# Shaping a minibinder against a MoaD/ThiS family protein

A phenylalanine on a beta strand presents its ring at this site on the target, a bacterial MoaD/ThiS family protein. Around it lie other aromatic side chains, polar loops and positively charged residues. A 71-residue minibinder faces this surface with its second and third helices.

Target sequence: MKVNFYATYRPIVGGKTIDFDVDHGLTVHQLVEAIIARFPAMRREMLDEHGQIYSHVHIFVNGRDACYLDHGMETVIQAEDTLNIFPPVGGG

Starting binder: SVEFERVLARIARVYKFAERKGNPDFMDDAVDAREFFLESSSQGLSEKGLQKVYRAFNKILDAFEHVLRNQ

Backbone model:
Amino acid sequence: MKVNFYATYRPIVGGKTIDFDVDHGLTVHQLVEAIIARFPAMRREMLDEHGQIYSHVHIFVNGRDACYLDHGMETVIQAEDTLNIFPPVGGG
Amino acid sequence: SVEFERVLARIARVYKFAERKGNPDFMDDAVDAREFFLESSSQGLSEKGLQKVYRAFNKILDAFEHVLRNQ
């Protein structure tokens, strides 16, 4: 599974495209947990104090924002899917 | 649409801004964002769905411009 990181996320993950080795479908939320397990600094960027993904973090699954999908962050993604993750505007 | 063209033009301006700042990573990000915007807007969405895409990209571009301006 390929995950593309943009803007201020790139220096945190040390690249643009990070490949996550997955054998089966997982939810968007589970992928975020896998990202944080590999890059702990992403936790404060993506999850609130209750472990919920910030609504202003934009996670696109094959060109569609996950928050627009029927299951939101519980949308099941497949190993061949591509994600694009954009940070929110700062401070704002 | 007018909003589609405005977002596309804004992405192009971010690319030029990143170029003026000497920031090749953000130049690459702008190129990728353009291709991703074209893909996202071509999904056969309703007008309401397209407006959500435009809103999301405008927020993304606000973040790009903010970082570049403070570089």
């Amino acid at each position: 599974m390929k995950v593309n990181f943009y803007a201020t996320y790139r220096p945190i993950v040390g690249g643009k495209t990070i490949d996550f080795d997955v054998d089966h479908g997982l939810t968007v939320h589970q992928l975020v947990e896998a990202i944080i397990a590999r890059f702990p600094a992403m936790r404060r960027e993506m999850l609130d104090e209750h472990g919920q993904i910030y609504s202003h973090v934009h996670i696109f699954v094959n060109g569609r924002d996950a928050c627009y999908l029927d299951h939101g962050m519980e949308t099941v993604i497949q190993a061949e899917d591509t994600l694009n993750i954009f940070p929110p505007v700062g401070g704002g | 649409s007018v909003e589609f063209e405005r977002v596309l033009a804004r992405i192009a301006r971010v690319y030029k801004f990143a170029e003026r700042k000497g920031n090749p990573d953000f130049m690459d990000d702008a190129v990728d964002a353009r291709e991703f915007f074209l893909e996202s807007s071509s999904q056969g969405l309703s007008e309401k769905g397209l407006q959500k895409v435009y809103r999301a990209f405008n927020k993304i571009l606000d973040a790009f411009e903010h970082v570049l301006r403070n570089q």

Every structure here, and every verdict on whether binding rises, falls or holds, is computed rather than measured. Each mutant carries one or more swaps and is compared with the template, the best design so far. Residues belong to the binder unless marked as the target's.

## The contact faces of helices 2 and 3

Problem: Would the mutant with D to P at position 32 outcompete the template for the target?

Solution: No, it is predicted to lose, so D32 stays. In the template, this helix 2 aspartate rests against target Y6 and forms a salt bridge with target K16. The mutant cannot be placed on the target with confidence. Proline removes the charge and lacks the backbone NH that a helix needs, and either loss could be responsible.

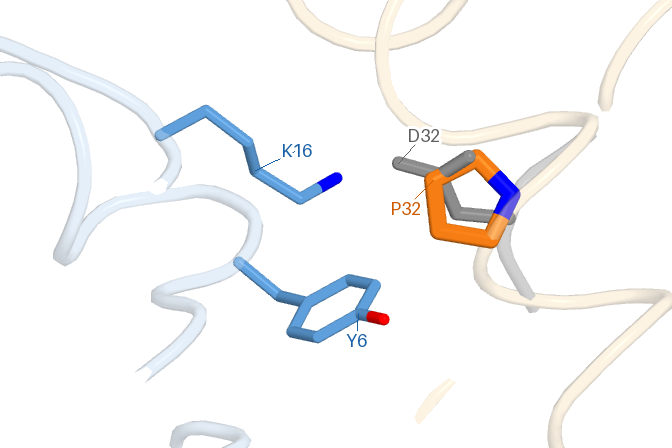
D to P at position 32, overlaid on the template's pose, with the old side chain gray, the new one orange and target Y6 and K16 blue. Dashes in these pictures mark polar contacts in a single prediction; the text goes by what most predictions agree on, which may be fewer bonds.

Problem: What does I to M at position 60 do to affinity for the target?

Solution: It leaves predicted affinity about where it is, and the template keeps I60. From helix 3, isoleucine touches target F60 and F86, whereas methionine retains only the latter. Both side chains are hydrophobic, which may be enough to suit this aromatic patch.

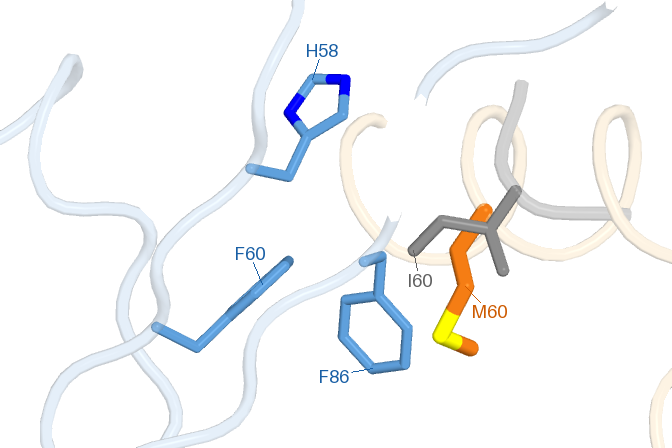
I to M at position 60, beside target H58, F60 and F86.

Problem: How does a mutant with K to N at position 52 and K to Q at position 59 fare against the template?

Solution: It fares better in the prediction and becomes the template. N52 lies against target Y68, just as the lysine does. K59 only grazes target H58 and V89, while Q59 settles against the histidine and hydrogen-bonds to it. I60 also gains contact with target H58, and A63 with target P88. The new hydrogen bond is an appealing explanation, but neither swap is tested alone, so the credit belongs to the pair.

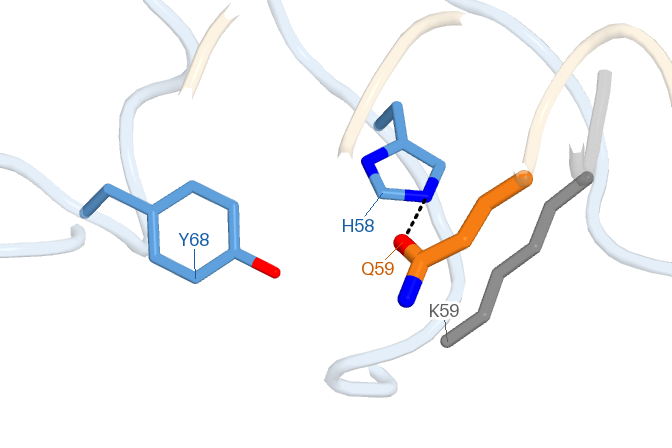
K to Q at position 59, with target H58 and Y68.

Problem: Could F to L at position 26 weaken the interaction?

Solution: That is unlikely: predicted binding is far stronger, and L26 joins the template. Both side chains touch target A7. Elsewhere, R55 gains a hydrogen bond to target Y68, and V67 loses contact with target T8. Leucine may let the helices settle more comfortably, but the contacts do not explain so large a gain.

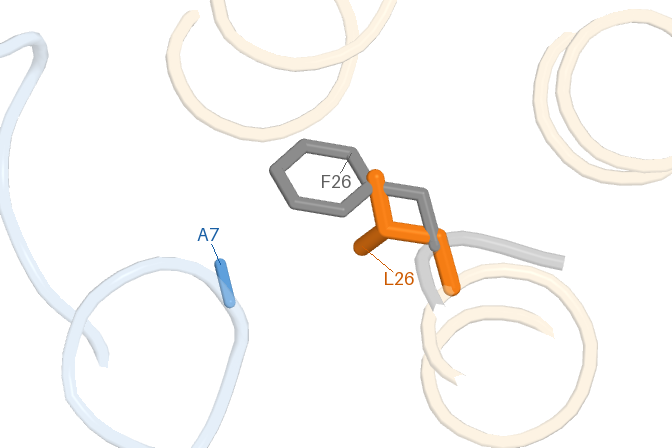
F to L at position 26, next to target A7.

Problem: What would you anticipate from N to I at position 52?

Solution: Essentially no change in predicted binding, so N52 remains. Asparagine and isoleucine both lean on target Y68, although the mutant loses a hydrogen bond from Q43 to the backbone of target N62. The tyrosine appears to accept either a polar or a hydrophobic neighbour.

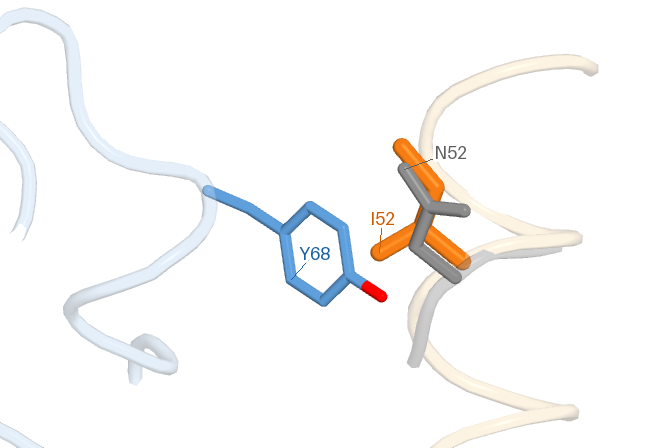
N to I at position 52, against target Y68.

## Across the target's sheet and its borders

Problem: Would D to S at position 25 give the binder an edge over the template?

Solution: Plausibly not; the two are modelled as evenly matched, and D25 stays. Aspartate makes a salt bridge and a backbone hydrogen bond with target R10. Serine keeps the backbone bond and trades the salt bridge for another hydrogen bond, which may compensate. R55 also loses its hydrogen bond to target Y68, at no evident cost.

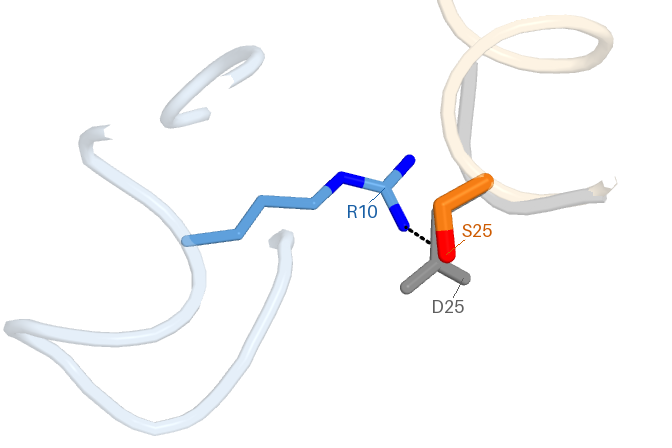
D to S at position 25, with target R10.

Problem: How does F to Y at position 36 affect affinity?

Solution: It raises predicted affinity, and Y36 is carried forward. Phenylalanine touches target F60, G63, N84 and F86. Tyrosine concentrates on target N84, lying against it and adding a hydrogen bond. Its hydroxyl may suit this polar spot on the sheet well enough to outweigh the lost packing.

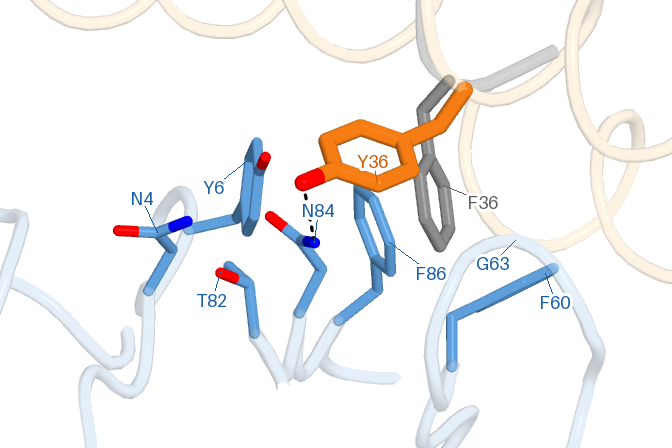
F to Y at position 36, among target N4, Y6, F60, G63, T82, N84 and F86.

Problem: How does the mutant with H to S at position 66 compare with the template?

Solution: It is predicted to fare about equally, so H66 is retained. Histidine rests on target V89, while the shorter serine only brushes target V89 and G90. This contact with the target's terminal loop seems to contribute little.

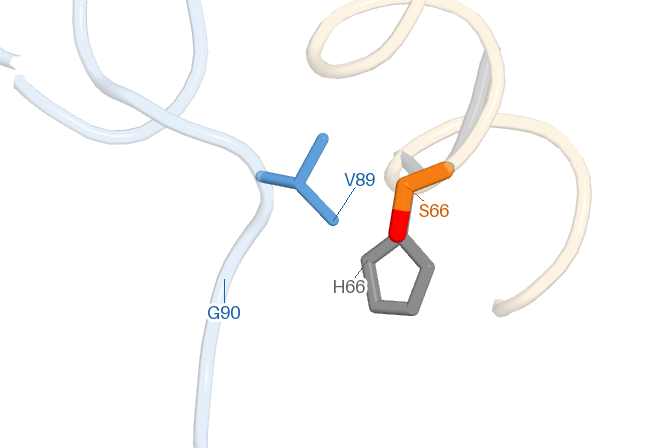
H to S at position 66, near target V89 and G90.

Problem: Could D to M at position 29 loosen the binder's hold?

Solution: Yes, predicted binding is far weaker, and D29 stays. The aspartate forms salt bridges with target R10 and K16, accepts a hydrogen bond from the backbone of target A7 and touches target Y6. With methionine, no reliable bound arrangement emerges. An uncharged, hydrophobic side chain probably cannot replace a carboxylate that serves so many polar partners.

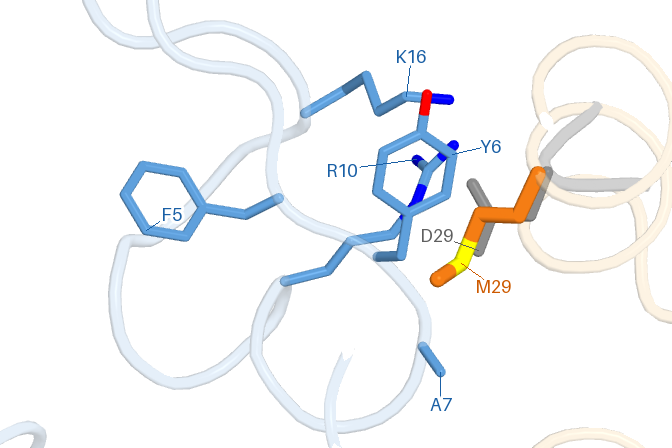
D to M at position 29, overlaid on the template's pose, with target F5, Y6, A7, R10 and K16.

Problem: What outcome would you expect from R to P at position 55?

Solution: A decline in computed binding, so R55 is kept. In this template, arginine only skims target Y68. Proline makes no lasting target contact, and Q43 loses touch with target R64. Because the arginine's own contact is so light, distortion of helix 3 by proline is the likelier cause.

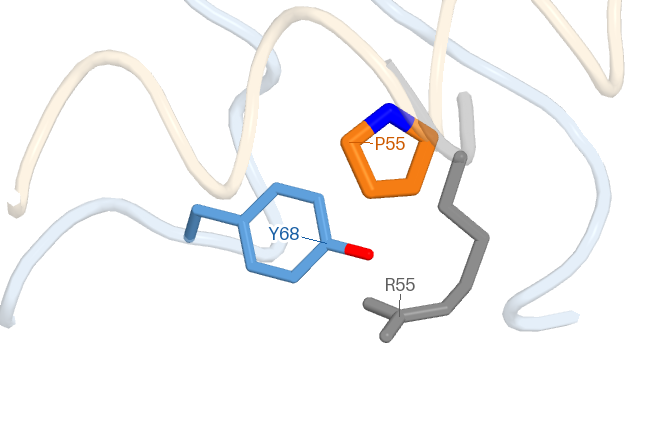
R to P at position 55, near target Y68.

Problem: Would the mutant with D to N at position 25 outcompete the template?

Solution: Plausibly not; they look level in the prediction, and D25 again remains. Asparagine preserves the packing and backbone hydrogen bond with target R10, and another hydrogen bond replaces the salt bridge. Together with the serine mutant, this suggests that a neutral polar side chain is sufficient here.

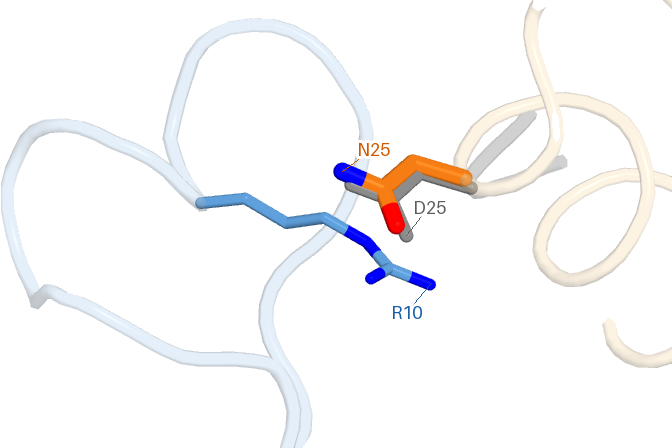
D to N at position 25, with target R10.

Problem: What does E to I at position 39 do to affinity?

Solution: It raises modelled affinity, and I39 enters the template. Both residues lie against target G63, in a loop. Y36 now touches that glycine too, while Q59 loses its packing against target H58. Glycine leaves its backbone exposed, and isoleucine may cover it more favorably than glutamate, whose charge is costly to shield from water.

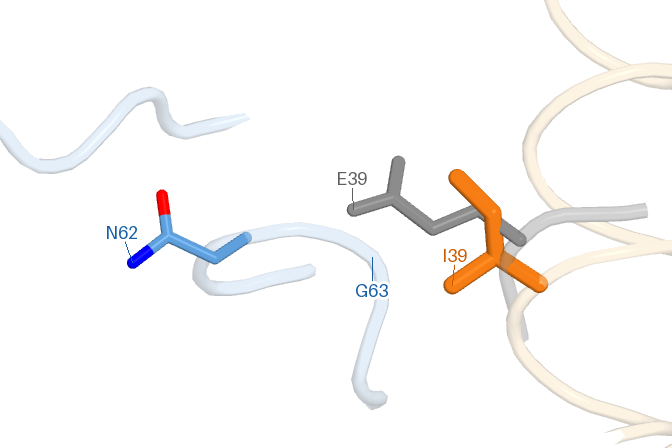
E to I at position 39, beside target N62 and G63.

## Around the target's aromatic rings

Problem: How does a mutant with D to Y at position 62 and F to L at position 64 fare?

Solution: It is predicted to fare far worse, and neither swap is kept. Y62 rests on target V89, which D62 hardly reaches. However, F64 contacts target Y6, A7 and F86, whereas L64 merely grazes the alanine. A63 also loses contact with target P88. Lost aromatic packing is a plausible cause, though this mutant cannot separate the two swaps.

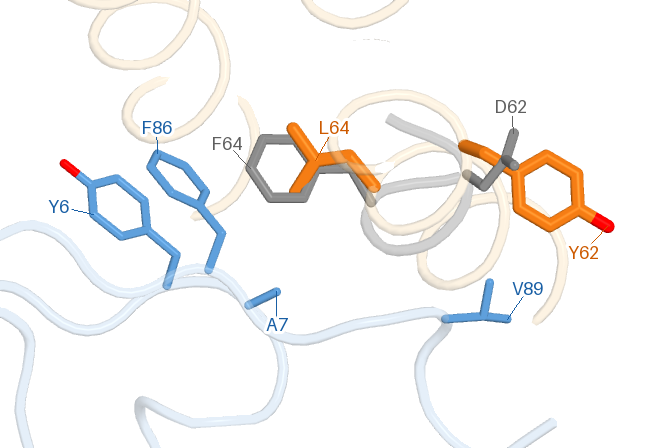
D to Y at position 62 and F to L at position 64, with target Y6, A7, F86 and V89.

Problem: Could A to L at position 56 weaken the interaction?

Solution: Yes, it is expected to, so A56 stays. Alanine touches target H58. Leucine additionally reaches target F60 and D65, and D28 gains a salt bridge with target K16. More contact need not mean a better fit: leucine may crowd the interface or place hydrophobic bulk against the target's charged aspartate.

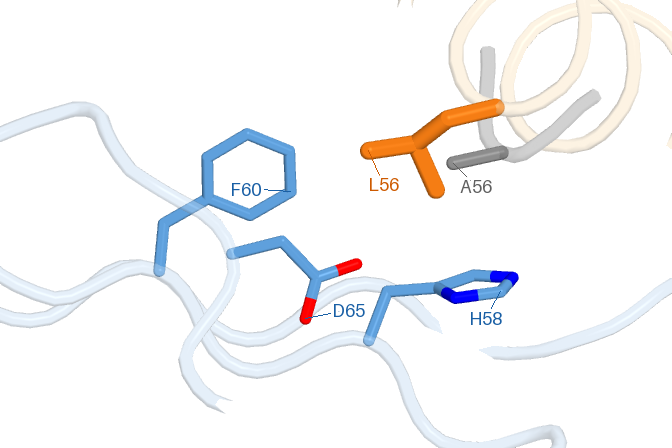
A to L at position 56, among target H58, F60 and D65.

Problem: If you try F to D at position 57, what do you anticipate?

Solution: A large decline in predicted binding, so F57 remains. Its ring meets target F60, while aspartate finds no stable target contact. The swap probably both removes aromatic packing and puts a charge in hydrophobic surroundings, which could also unsettle the binder's own fold.

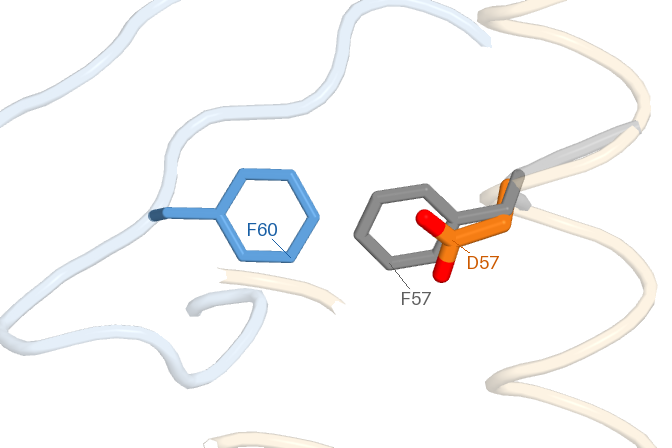
F to D at position 57, next to target F60.

Problem: Would the mutant with Y to V at position 36 outcompete the template?

Solution: Yes, the prediction says it plausibly would, and it becomes the template. Valine gives up tyrosine's hydrogen bond to target N84 and its contact with target G63, but nestles against target F60, N84 and F86. S40 also gains contact with target F60. A compact side chain may seat helix 2 better on the sheet. Phenylalanine reaches those residues too, yet ranks below tyrosine in an earlier template, so fit seems to matter more than which residues are touched.

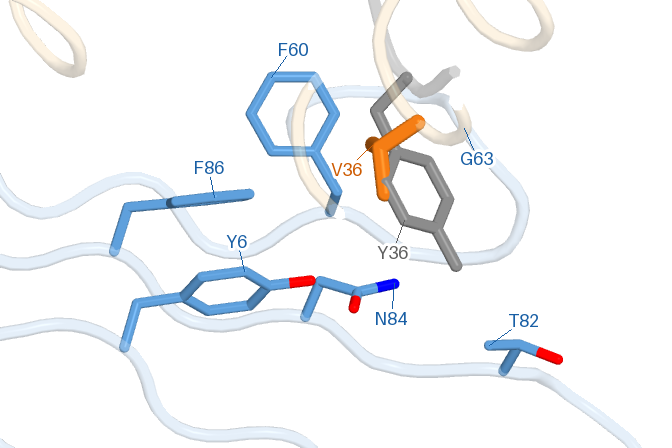
Y to V at position 36, among target Y6, F60, G63, T82, N84 and F86.

Problem: What does F to I at position 64 do to affinity?

Solution: It reduces predicted affinity, so F64 is retained. The ring spans target Y6, A7 and F86, while isoleucine makes only glancing contact with the alanine. S40 also loses touch with target F60. Here the swap stands alone, and its contacts echo those of L64, suggesting that a smaller aliphatic side chain lacks the reach and flat face this spot needs.

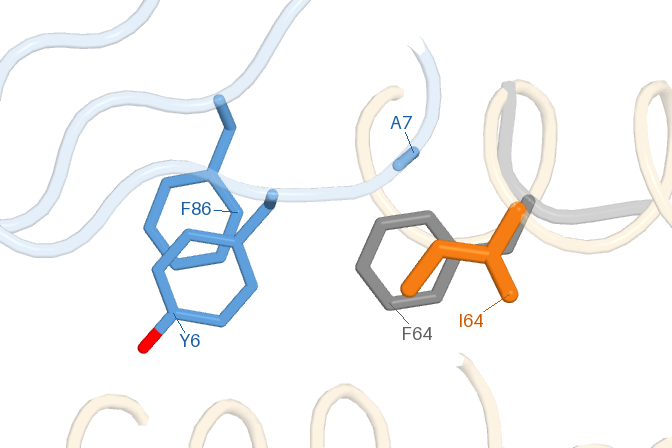
F to I at position 64, with target Y6, A7 and F86.

## The whole interface

The best design overall is the Y to V mutant at position 36, predicted to bind far better than the start, with a confidently modelled interface. Relative to the start, it carries F to L at position 26, F to V at position 36, E to I at position 39, K to N at position 52 and K to Q at position 59.

Final binder: SVEFERVLARIARVYKFAERKGNPDLMDDAVDAREVFLISSSQGLSEKGLQNVYRAFNQILDAFEHVLRNQ

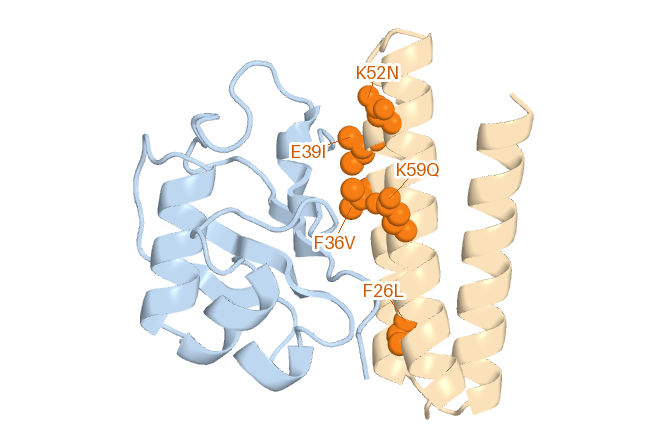
The final complex, with the target pale blue, the binder pale orange and side chains that differ from the start as orange spheres.

At the target's charged edge, the predictions favor aspartate at position 29, facing target R10, K16 and the backbone of A7. D32 adds a salt bridge, though its only comparison is with proline. Position 25 accepts aspartate, serine or asparagine.

Over the target's aromatic rings, they favor phenylalanine at positions 57 and 64, a hydrophobic residue such as isoleucine or methionine at 60, compact valine at 36 and small alanine at 56. Beside the loops, leucine is preferred at 26 and isoleucine at 39. Q59, which hydrogen-bonds to target H58, is favored in combination with N52, while positions 52 and 66 each tolerate some variation.

The predictions argue against proline within either contact helix, a hydrophobic replacement for D29, a negative charge at 57, extra bulk at 56 and a smaller aliphatic side chain in place of the ring at 64.